# Side-chain substitutions in a minibinder against a Bacillota thioesterase-like protein

## The binding surface

The surface covered by the binder comprised an exposed β-strand edge, the loop following it, and a neighbouring patch of sheet and helix where basic and hydrophobic side chains lay together. It belonged to a fluoroacetyl-CoA-specific thioesterase-like domain-containing protein from Bacillota. All structures and effects on binding described here were computed, and none was measured.

Target sequence, possibly one domain of the protein: MQKRIHHSIFMEEIQMNEKAIIKKEVTKDMLAVNVGSGSLSVLATPSICALFENASAQLAQRYLAPNKTTVGCSLSIDHTAPTPLGMTITVTAELVEHEGRSFRFHLTAEDEKGVCATGDHTRVEVSSRRFQQKADDKKNADN

Starting minibinder, 63 residues: GLEARVRIRVDMPAFEAERKALVEELPAKSNLSEEELKEKGNEIYDDLLADYIAGRKVEVEGQ

In silico complex, binder last:
């Protein structure tokens, strides 16, 4: 629920959106050179995207029955600063809207020296079993 | 500076339009109970969404 601007400063100070935070030391398997997205030994953009989706999915799961999951439907990321091996990347997903099956998030990633990436993300609730079966059925051709 | 920009998006308006049309046809096609119609509607949602996700547009800019 969005905060209404006509409310008092007191109401503004107590309104908090839910967040999920993942802190991760940058390891070799996360580097652009090793994931194949570039030639440098820096945290790969795809690796940041994976962390953002992980944080968002974990947060959305709190609202779901065990037989449900979420799938990503949009991701919009600006990766604006490199992070080398051995630093810690902290990603934050903030749930800013939850309507029906849809979850919308604001995303921020920081290392020890500042912001590295920002973005927005949308996930949609689906049946885990049914969605997985549809994917598996693709292997059998006639579906 | 900008290291990379990633944009991935499912055409959600098209998905919702097709989903609604399929669900609205269900009562005319069968003698399903209210619960069976709801379950069939959920199946349509998940199946159609998987197809739309498989066709989603991916845009990457930068290094």
């Amino acid at each position: 629920m969005q905060k209404r601007i006509h409310h008092s400063i007191f109401m503004e100070e107590i309104q908090m959106n839910e967040k999920a935070i993942i802190k991760k030391e940058v390891t070799k398997d996360m580097l652009a050179v090793n994931v194949g997205s570039g030639s440098l030994s820096v945290l790969a953009t795809p690796s940041i995207c994976a962390l953002f989706e992980n944080a968002s999915a974990q947060l959305a799961q709190r609202y779901l029955a065990p037989n449900k999951t979420t799938v990503g439907c949009s991701l919009s990321i600006d990766h604006t600063a490199p992070t080398p091996l051995g630093m810690t990347i902290t990603v934050t997903a903030e749930l800013v809207e939850h309507e029906g099956r849809s979850f919308r998030f604001h995303l921020t990633a920081e290392d020890e020296k500042g912001v590295c990436a920002t973005g927005d993300h949308t996930r949609v609730e689906v049946s885990s079993r049914r969605f997985q079966q549809k994917a598996d059925d693709k292997k059998n051709a006639d579906n | 500076g900008l290291e990379a920009r990633v944009r991935i998006r499912v055409d959600m308006p098209a998905f919702e339009a097709e989903r609604k049309a399929l669900v609205e046809e269900l009562p005319a096609k069968s003698n399903l109970s209210e619960e069976e119609l709801k379950e069939k509607g959920n199946e349509i949602y998940d199946d159609l969404l998987a197809d739309y996700i498989a066709g989603r547009k991916v845009e990457v800019e930068g290094q």

The binder's first strand paired through backbone hydrogen bonds with the target strand running from Cys73 to His79. Its second helix lay across target Val71, Arg101, Val124, Val126, Arg130, Phe131 and Lys134. Each candidate was made from and compared with the baseline, meaning the best design up to that point, and every substitution was in the binder.

## The start of the strand and the second helix

With glutamine in place of Ala4, the modelled interface deteriorated. Alanine, early in the binder strand, had rested against target Thr45. Glutamine hydrogen-bonded to that residue instead, but neighbouring binder Glu3 lost its backbone bond to target His79 and its packing against His79 and Ala81. The longer side chain probably displaced this end of the strand.

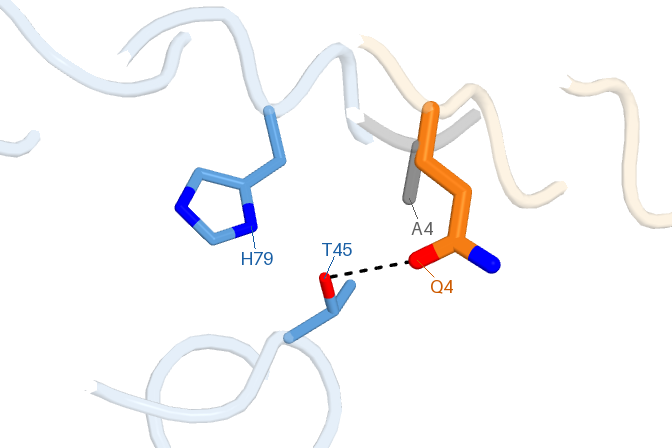
Glutamine in place of Ala4 beside target Thr45 and His79, with the old side chain gray, the new one orange and target residues blue. In every panel, a dashed line is a polar contact in that particular model; only those that persist from model to model count as bonds in the text.

A candidate with isoleucine in place of Glu3 and phenylalanine in place of Asp47 came out ahead in the prediction and became the baseline. Isoleucine kept glutamate's contacts with target His79 through Pro82 while offering a nonpolar surface. On the helix, phenylalanine lay against target Arg130 and Lys134, which aspartate had only grazed. Either change could have improved hydrophobic packing, and their contributions were not separated.

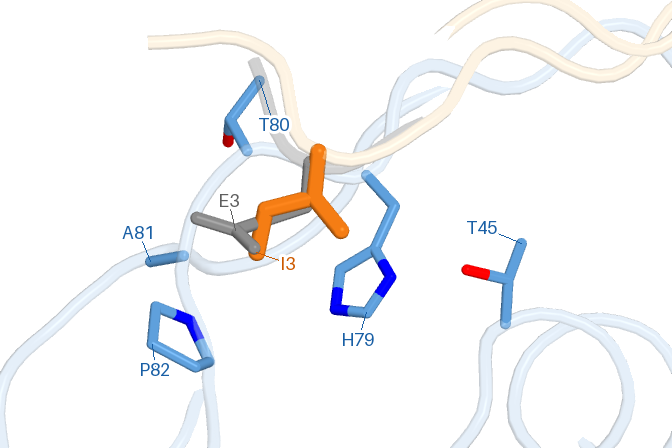
Isoleucine in place of Glu3, with target Thr45 and His79 through Pro82.

Leucine in place of Ile53 left the modelled interaction about as strong as before, and isoleucine was retained. From the second helix, both isomers contacted target Val71, Cys73 and Phe131, suggesting that this patch was indifferent to where an aliphatic side chain branched.

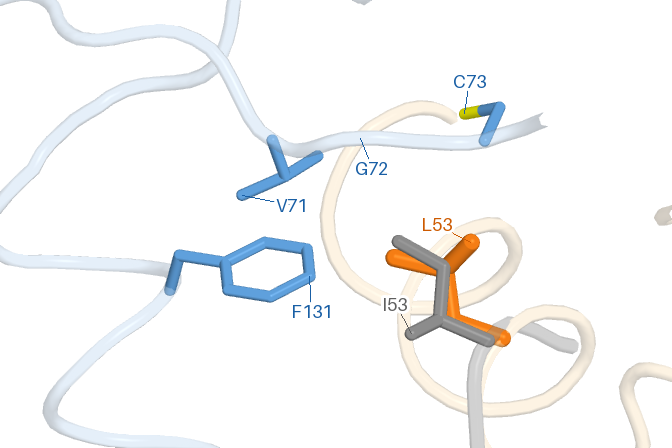
Leucine in place of Ile53, with target Val71, Gly72, Cys73 and Phe131.

## The paired strands and the adjoining sheet face

The modelled interaction got weaker with glutamate in place of Val6 and leucine in place of Phe47. Glutamate kept valine's backbone pairing with target Ile77 and added packing against target Thr45 and Ile77, while leucine preserved phenylalanine's contacts. However, binder Arg7, Ile8 and Arg56 lost interactions with target Ser76, Leu75 and Gly72, respectively. A charge in fairly nonpolar surroundings may have disturbed the strand, although the smaller helix residue could also have contributed.

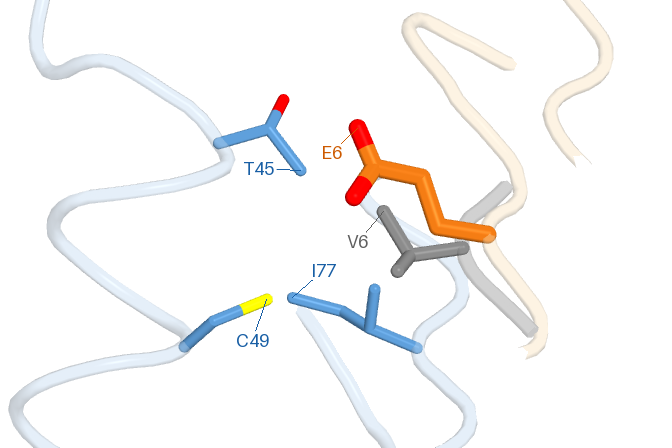
Glutamate in place of Val6, with target Thr45, Cys49 and Ile77.

Serine in place of Val10, combined with leucine in place of Tyr45, came out far behind in the prediction. Valine had paired with and packed against target Cys73, and the helix tyrosine had covered target Arg101 and Val124. The candidate could not be placed reliably on the target, so its contacts were unknown. Reduced packing surface at either site was a plausible cause.

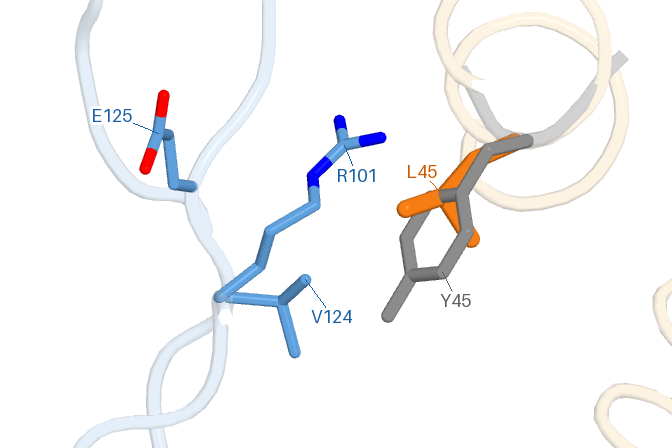
Leucine in place of Tyr45, with target Arg101, Val124 and Glu125.

A candidate carrying methionine in place of Arg7 and phenylalanine in place of Arg9 finished about level in the prediction and was not carried forward. Methionine gave up arginine's salt bridge to target Asp78 and its hydrogen bonds to Ser76 and the Ile77 backbone. Binder position 9 only brushed target Cys73 and Ser74 with either side chain. The lost polar contacts may have been worth little, or the substitutions may have offset each other.

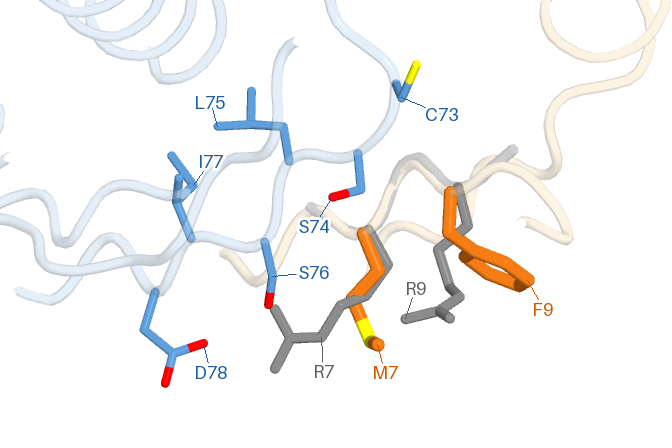
Methionine in place of Arg7 and phenylalanine in place of Arg9, along target Cys73 through Asp78.

Proline in place of Leu49 made the modelled interface deteriorate sharply. Leucine had reached from the second helix to target Cys73 and Val124, whereas the proline candidate had no dependable bound arrangement. Proline lacks the amide hydrogen needed for helical hydrogen bonding, so it probably distorted the helix as well as removing a hydrophobic contact.

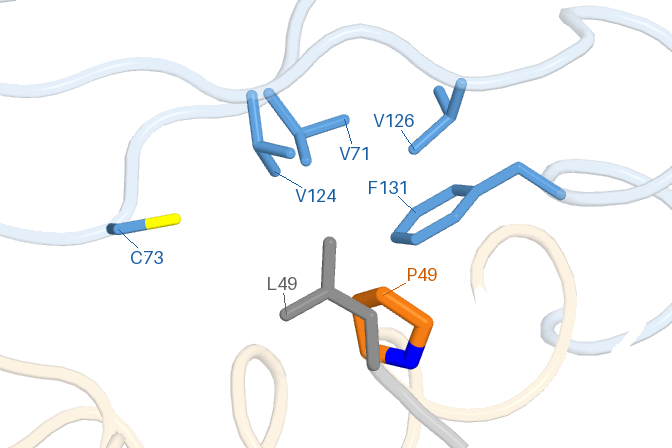
Proline in place of Leu49, with target Val71, Cys73, Val124, Val126 and Phe131.

## Along the strand edge

With asparagine in place of Ile3, the modelled interaction got much weaker. The backbone bond to target His79 survived, but this residue's packing against target His79, Thr80, Ala81 and Pro82 disappeared, and binder Leu2 shifted from target Asp78 to Pro82. Both glutamate and isoleucine had covered that loop, so asparagine probably offered too little hydrocarbon surface.

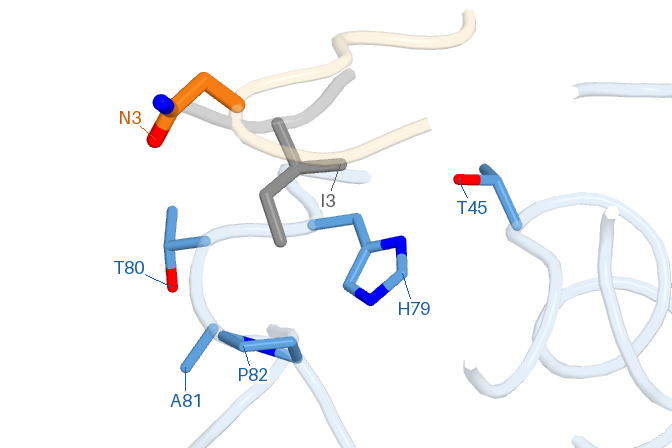
Asparagine in place of Ile3, with target Thr45 and His79 through Pro82.

Isoleucine in place of Ala4 came out behind in the prediction. It kept alanine's contacts and added packing against target His79, but binder Arg7 lost its hydrogen bond to target Ser76, and binder Ile8 no longer rested on target Leu75. As with glutamine, extra bulk here seemed to unsettle other parts of the strand.

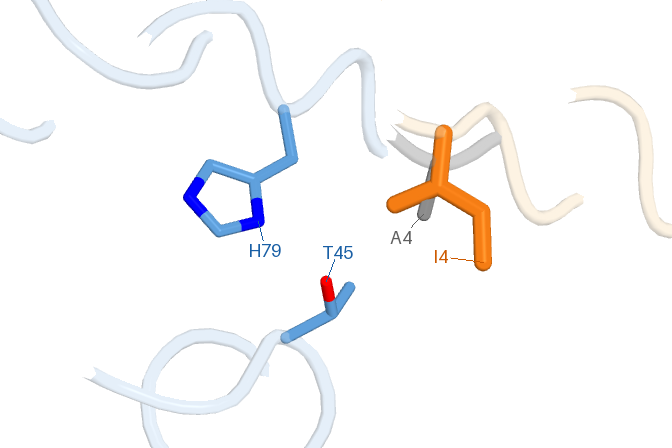
Isoleucine in place of Ala4, with target Thr45 and His79.

With threonine in place of Arg9, the modelled interface improved, and this candidate became the baseline. The contacts did not explain the gain: threonine, like arginine, only skimmed target Ser74, and binder Val10 lost its backbone bond to target Cys73. The preference of β-branched threonine for strand conformations may have helped.

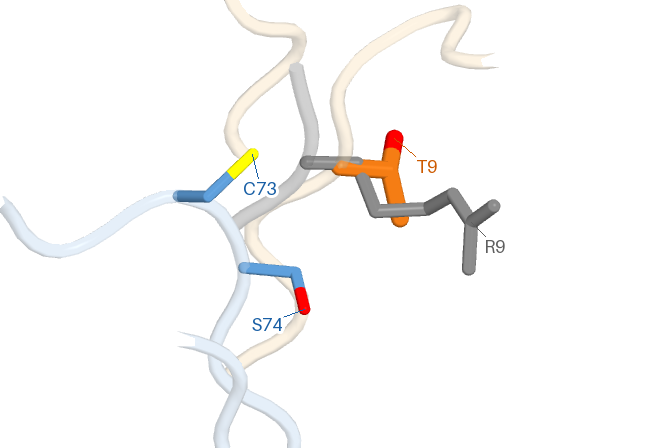
Threonine in place of Arg9, with target Cys73 and Ser74.

The modelled interaction was essentially unchanged by proline in place of Arg56, which was not adopted. In this binder loop, arginine had hydrogen-bonded to the backbone of target Gly72 and Cys73, while proline made no lasting contact. Binder Val10 and Met12 regained interactions with target Cys73, possibly compensating.

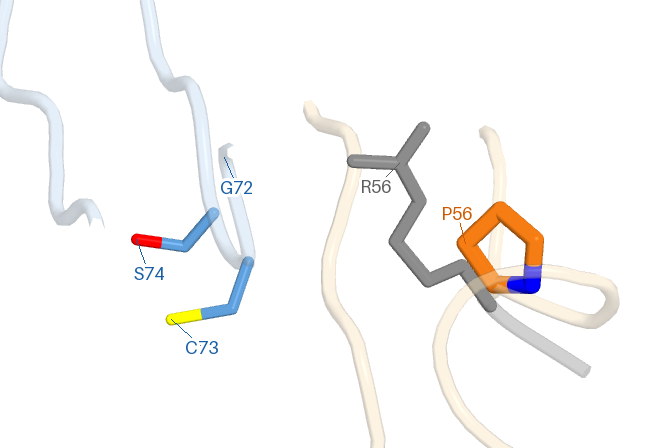
Proline in place of Arg56, with target Gly72, Cys73 and Ser74.

Glutamine in place of Val6 put the candidate far behind in the prediction. It kept the backbone pairing with target Ile77 and added packing there, but binder Arg7 lost its polar bonds to target Ser76, Ile77 and Asp78. Similar losses had been tolerated in the Met7 candidate, so they were unlikely to be the whole cause. Together with the glutamate result, this suggested that long polar side chains fitted position 6 poorly.

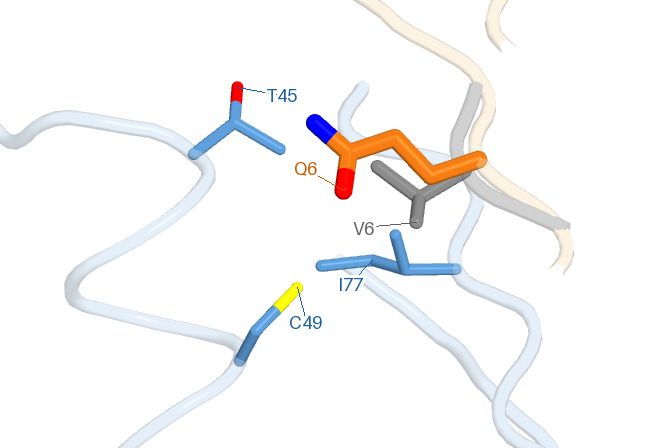
Glutamine in place of Val6, with target Thr45, Cys49 and Ile77.

## The helix contacts and the target loop

Tryptophan in place of Asn42 weakened the modelled interaction. The helix asparagine had hydrogen-bonded to target Arg101, whereas tryptophan made only glancing contact with Arg101 and Arg130. The indole lacks an oxygen to accept that bond and apparently found little packing in return.

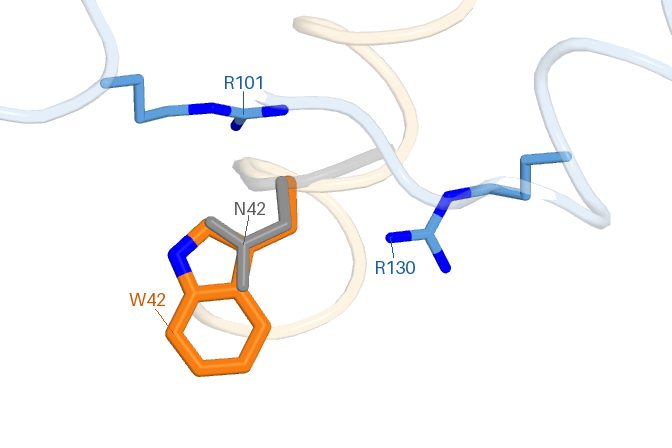
Tryptophan in place of Asn42, with target Arg101 and Arg130.

With arginine in place of Ile3 and histidine in place of Arg5, the modelled interface deteriorated greatly. No trustworthy complex emerged. In the baseline, isoleucine had covered target His79 through Pro82, and binder Arg5 had formed a salt bridge with target Asp78. A positive charge against the loop, the loss of one beside the aspartate, or both could have been responsible.

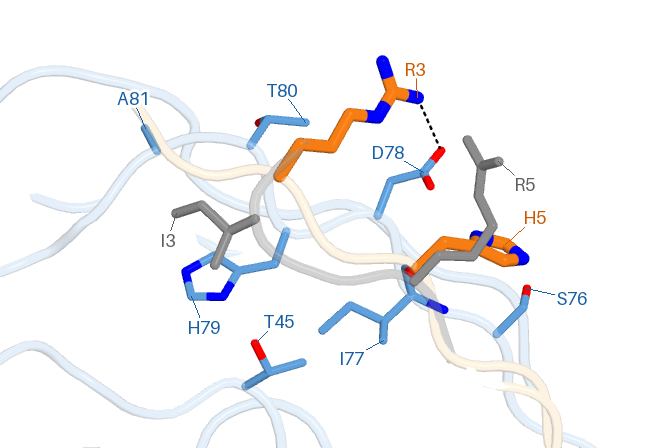
Arginine in place of Ile3 and histidine in place of Arg5, with target Thr45 and Ser76 through Ala81.

Proline in place of Leu49, now on the baseline containing Thr9, again came out far behind in the prediction. Leucine had packed against target Val124, and with proline the binder's position was once more uncertain. The repeat was consistent with a need for an unbroken helix.

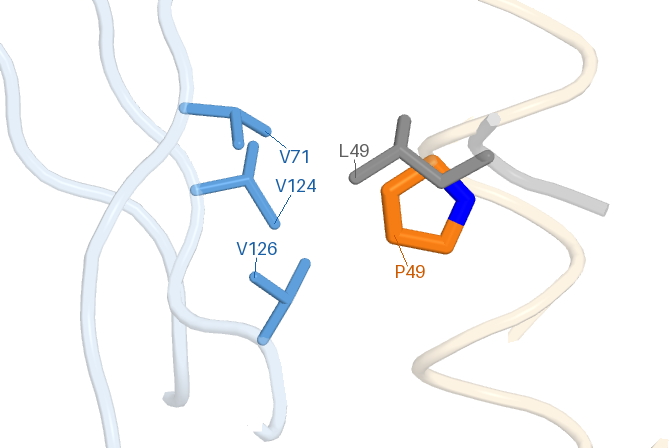
Proline in place of Leu49, with target Val71, Val124 and Val126.

Histidine in place of Ile53 made the modelled interaction much stronger and entered the baseline. In the preceding baseline, isoleucine had packed only against target Val71. Histidine contacted both Val71 and Phe131 and hydrogen-bonded to the target Gly72 backbone, which binder Arg56 released. Binder Val6 also regained contact with target Cys49, as did binder Val10 and Met12 with target Cys73. The imidazole probably suited this site by combining a flat packing surface with a polar group that isoleucine and leucine both lacked.

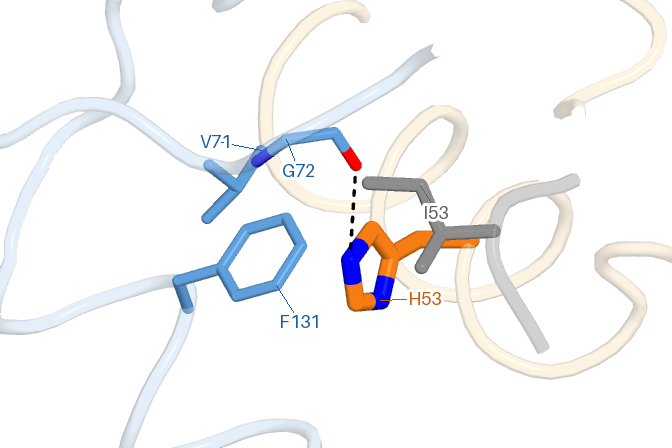
Histidine in place of Ile53, with target Val71, Gly72 and Phe131.

A candidate with valine in place of Asp46 and methionine in place of Leu49 came out behind in the prediction. Valine lay against target Val126, Arg130 and Phe131 but forfeited aspartate's salt bridges to Arg101 and Arg130 and its bond to the Ser127 backbone. Methionine kept leucine's contact with target Val124 but not with Cys73 or Phe131, and binder Tyr45 lost its packing against target Val124. Removing the charge was a likely cost, though it could not be separated from the reduced packing.

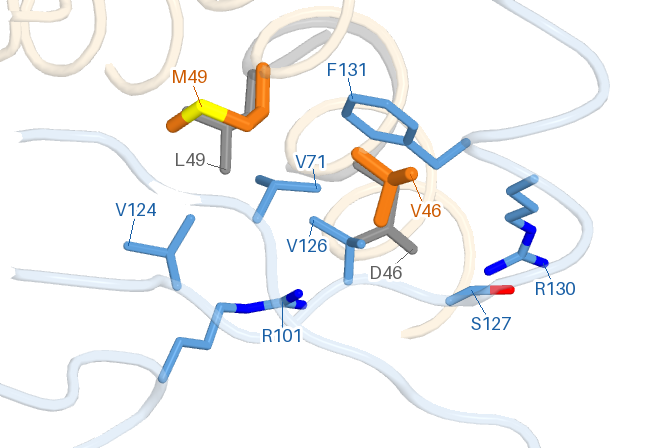
Valine in place of Asp46 and methionine in place of Leu49, with target Arg101, Val124, Val126, Ser127, Arg130 and Phe131.

The modelled interface deteriorated severely with tyrosine in place of Ile3 and arginine in place of Asp46. No reliable binding geometry remained to inspect. Arginine may have been repelled by target Arg101 and Arg130, aspartate's former partners, while tyrosine may have been too large for isoleucine's site beside target His79 through Pro82. Neither effect was tested alone.

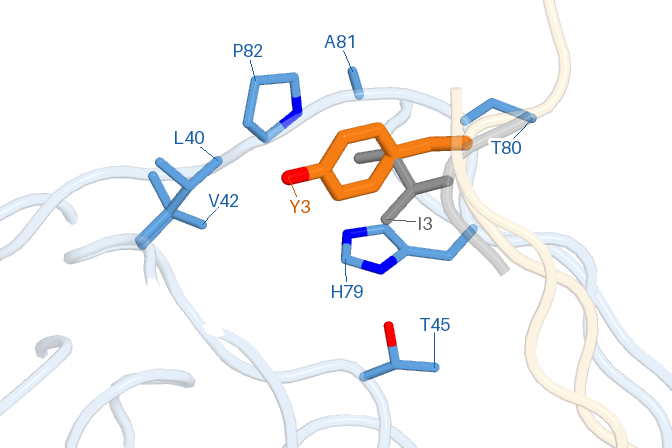
Tyrosine in place of Ile3, with target Leu40, Val42, Thr45 and His79 through Pro82.

## The interface as a whole

The best design overall carried isoleucine in place of Glu3, threonine in place of Arg9, phenylalanine in place of Asp47 and histidine in place of Ile53. It came out far ahead of the starting design in the prediction, and its interface was modelled with confidence.

Its sequence: GLIARVRITVDMPAFEAERKALVEELPAKSNLSEEELKEKGNEIYDFLLADYHAGRKVEVEGQ

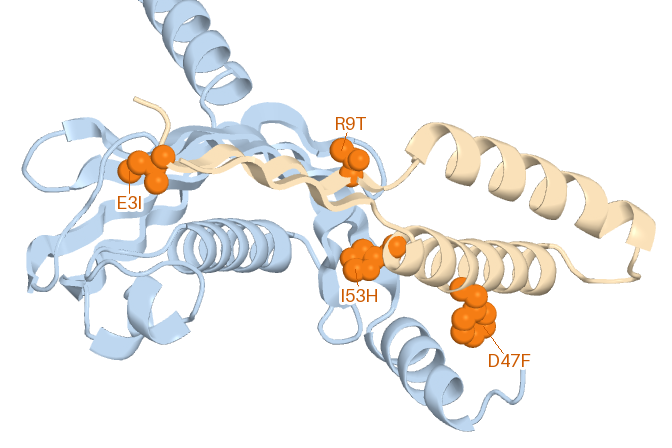
The whole final complex, with the target pale blue, the binder pale orange and side chains that differ from the start as orange spheres.

Against the target's strand edge, the predictions favored a paired binder strand with isoleucine at position 3 to cover the loop, a small residue at 4, a compact nonpolar one at 6 and threonine at 9. On the binder helix, they favored a hydrogen-bond acceptor at 42, leucine at 49 and especially histidine at 53, which could both pack and bond to the target backbone. Support for binder Val10, aromatic residues at 45 and 47, and an acidic residue at 46 facing target Arg101 and Arg130 came only from combined substitutions.

The predictions disfavored asparagine at binder position 3, bulk at 4, long polar side chains at 6, tryptophan at 42 and proline within the helix. Candidates with arginine or tyrosine at 3, or without the negative charge at 46, also fell behind, although each carried a second substitution.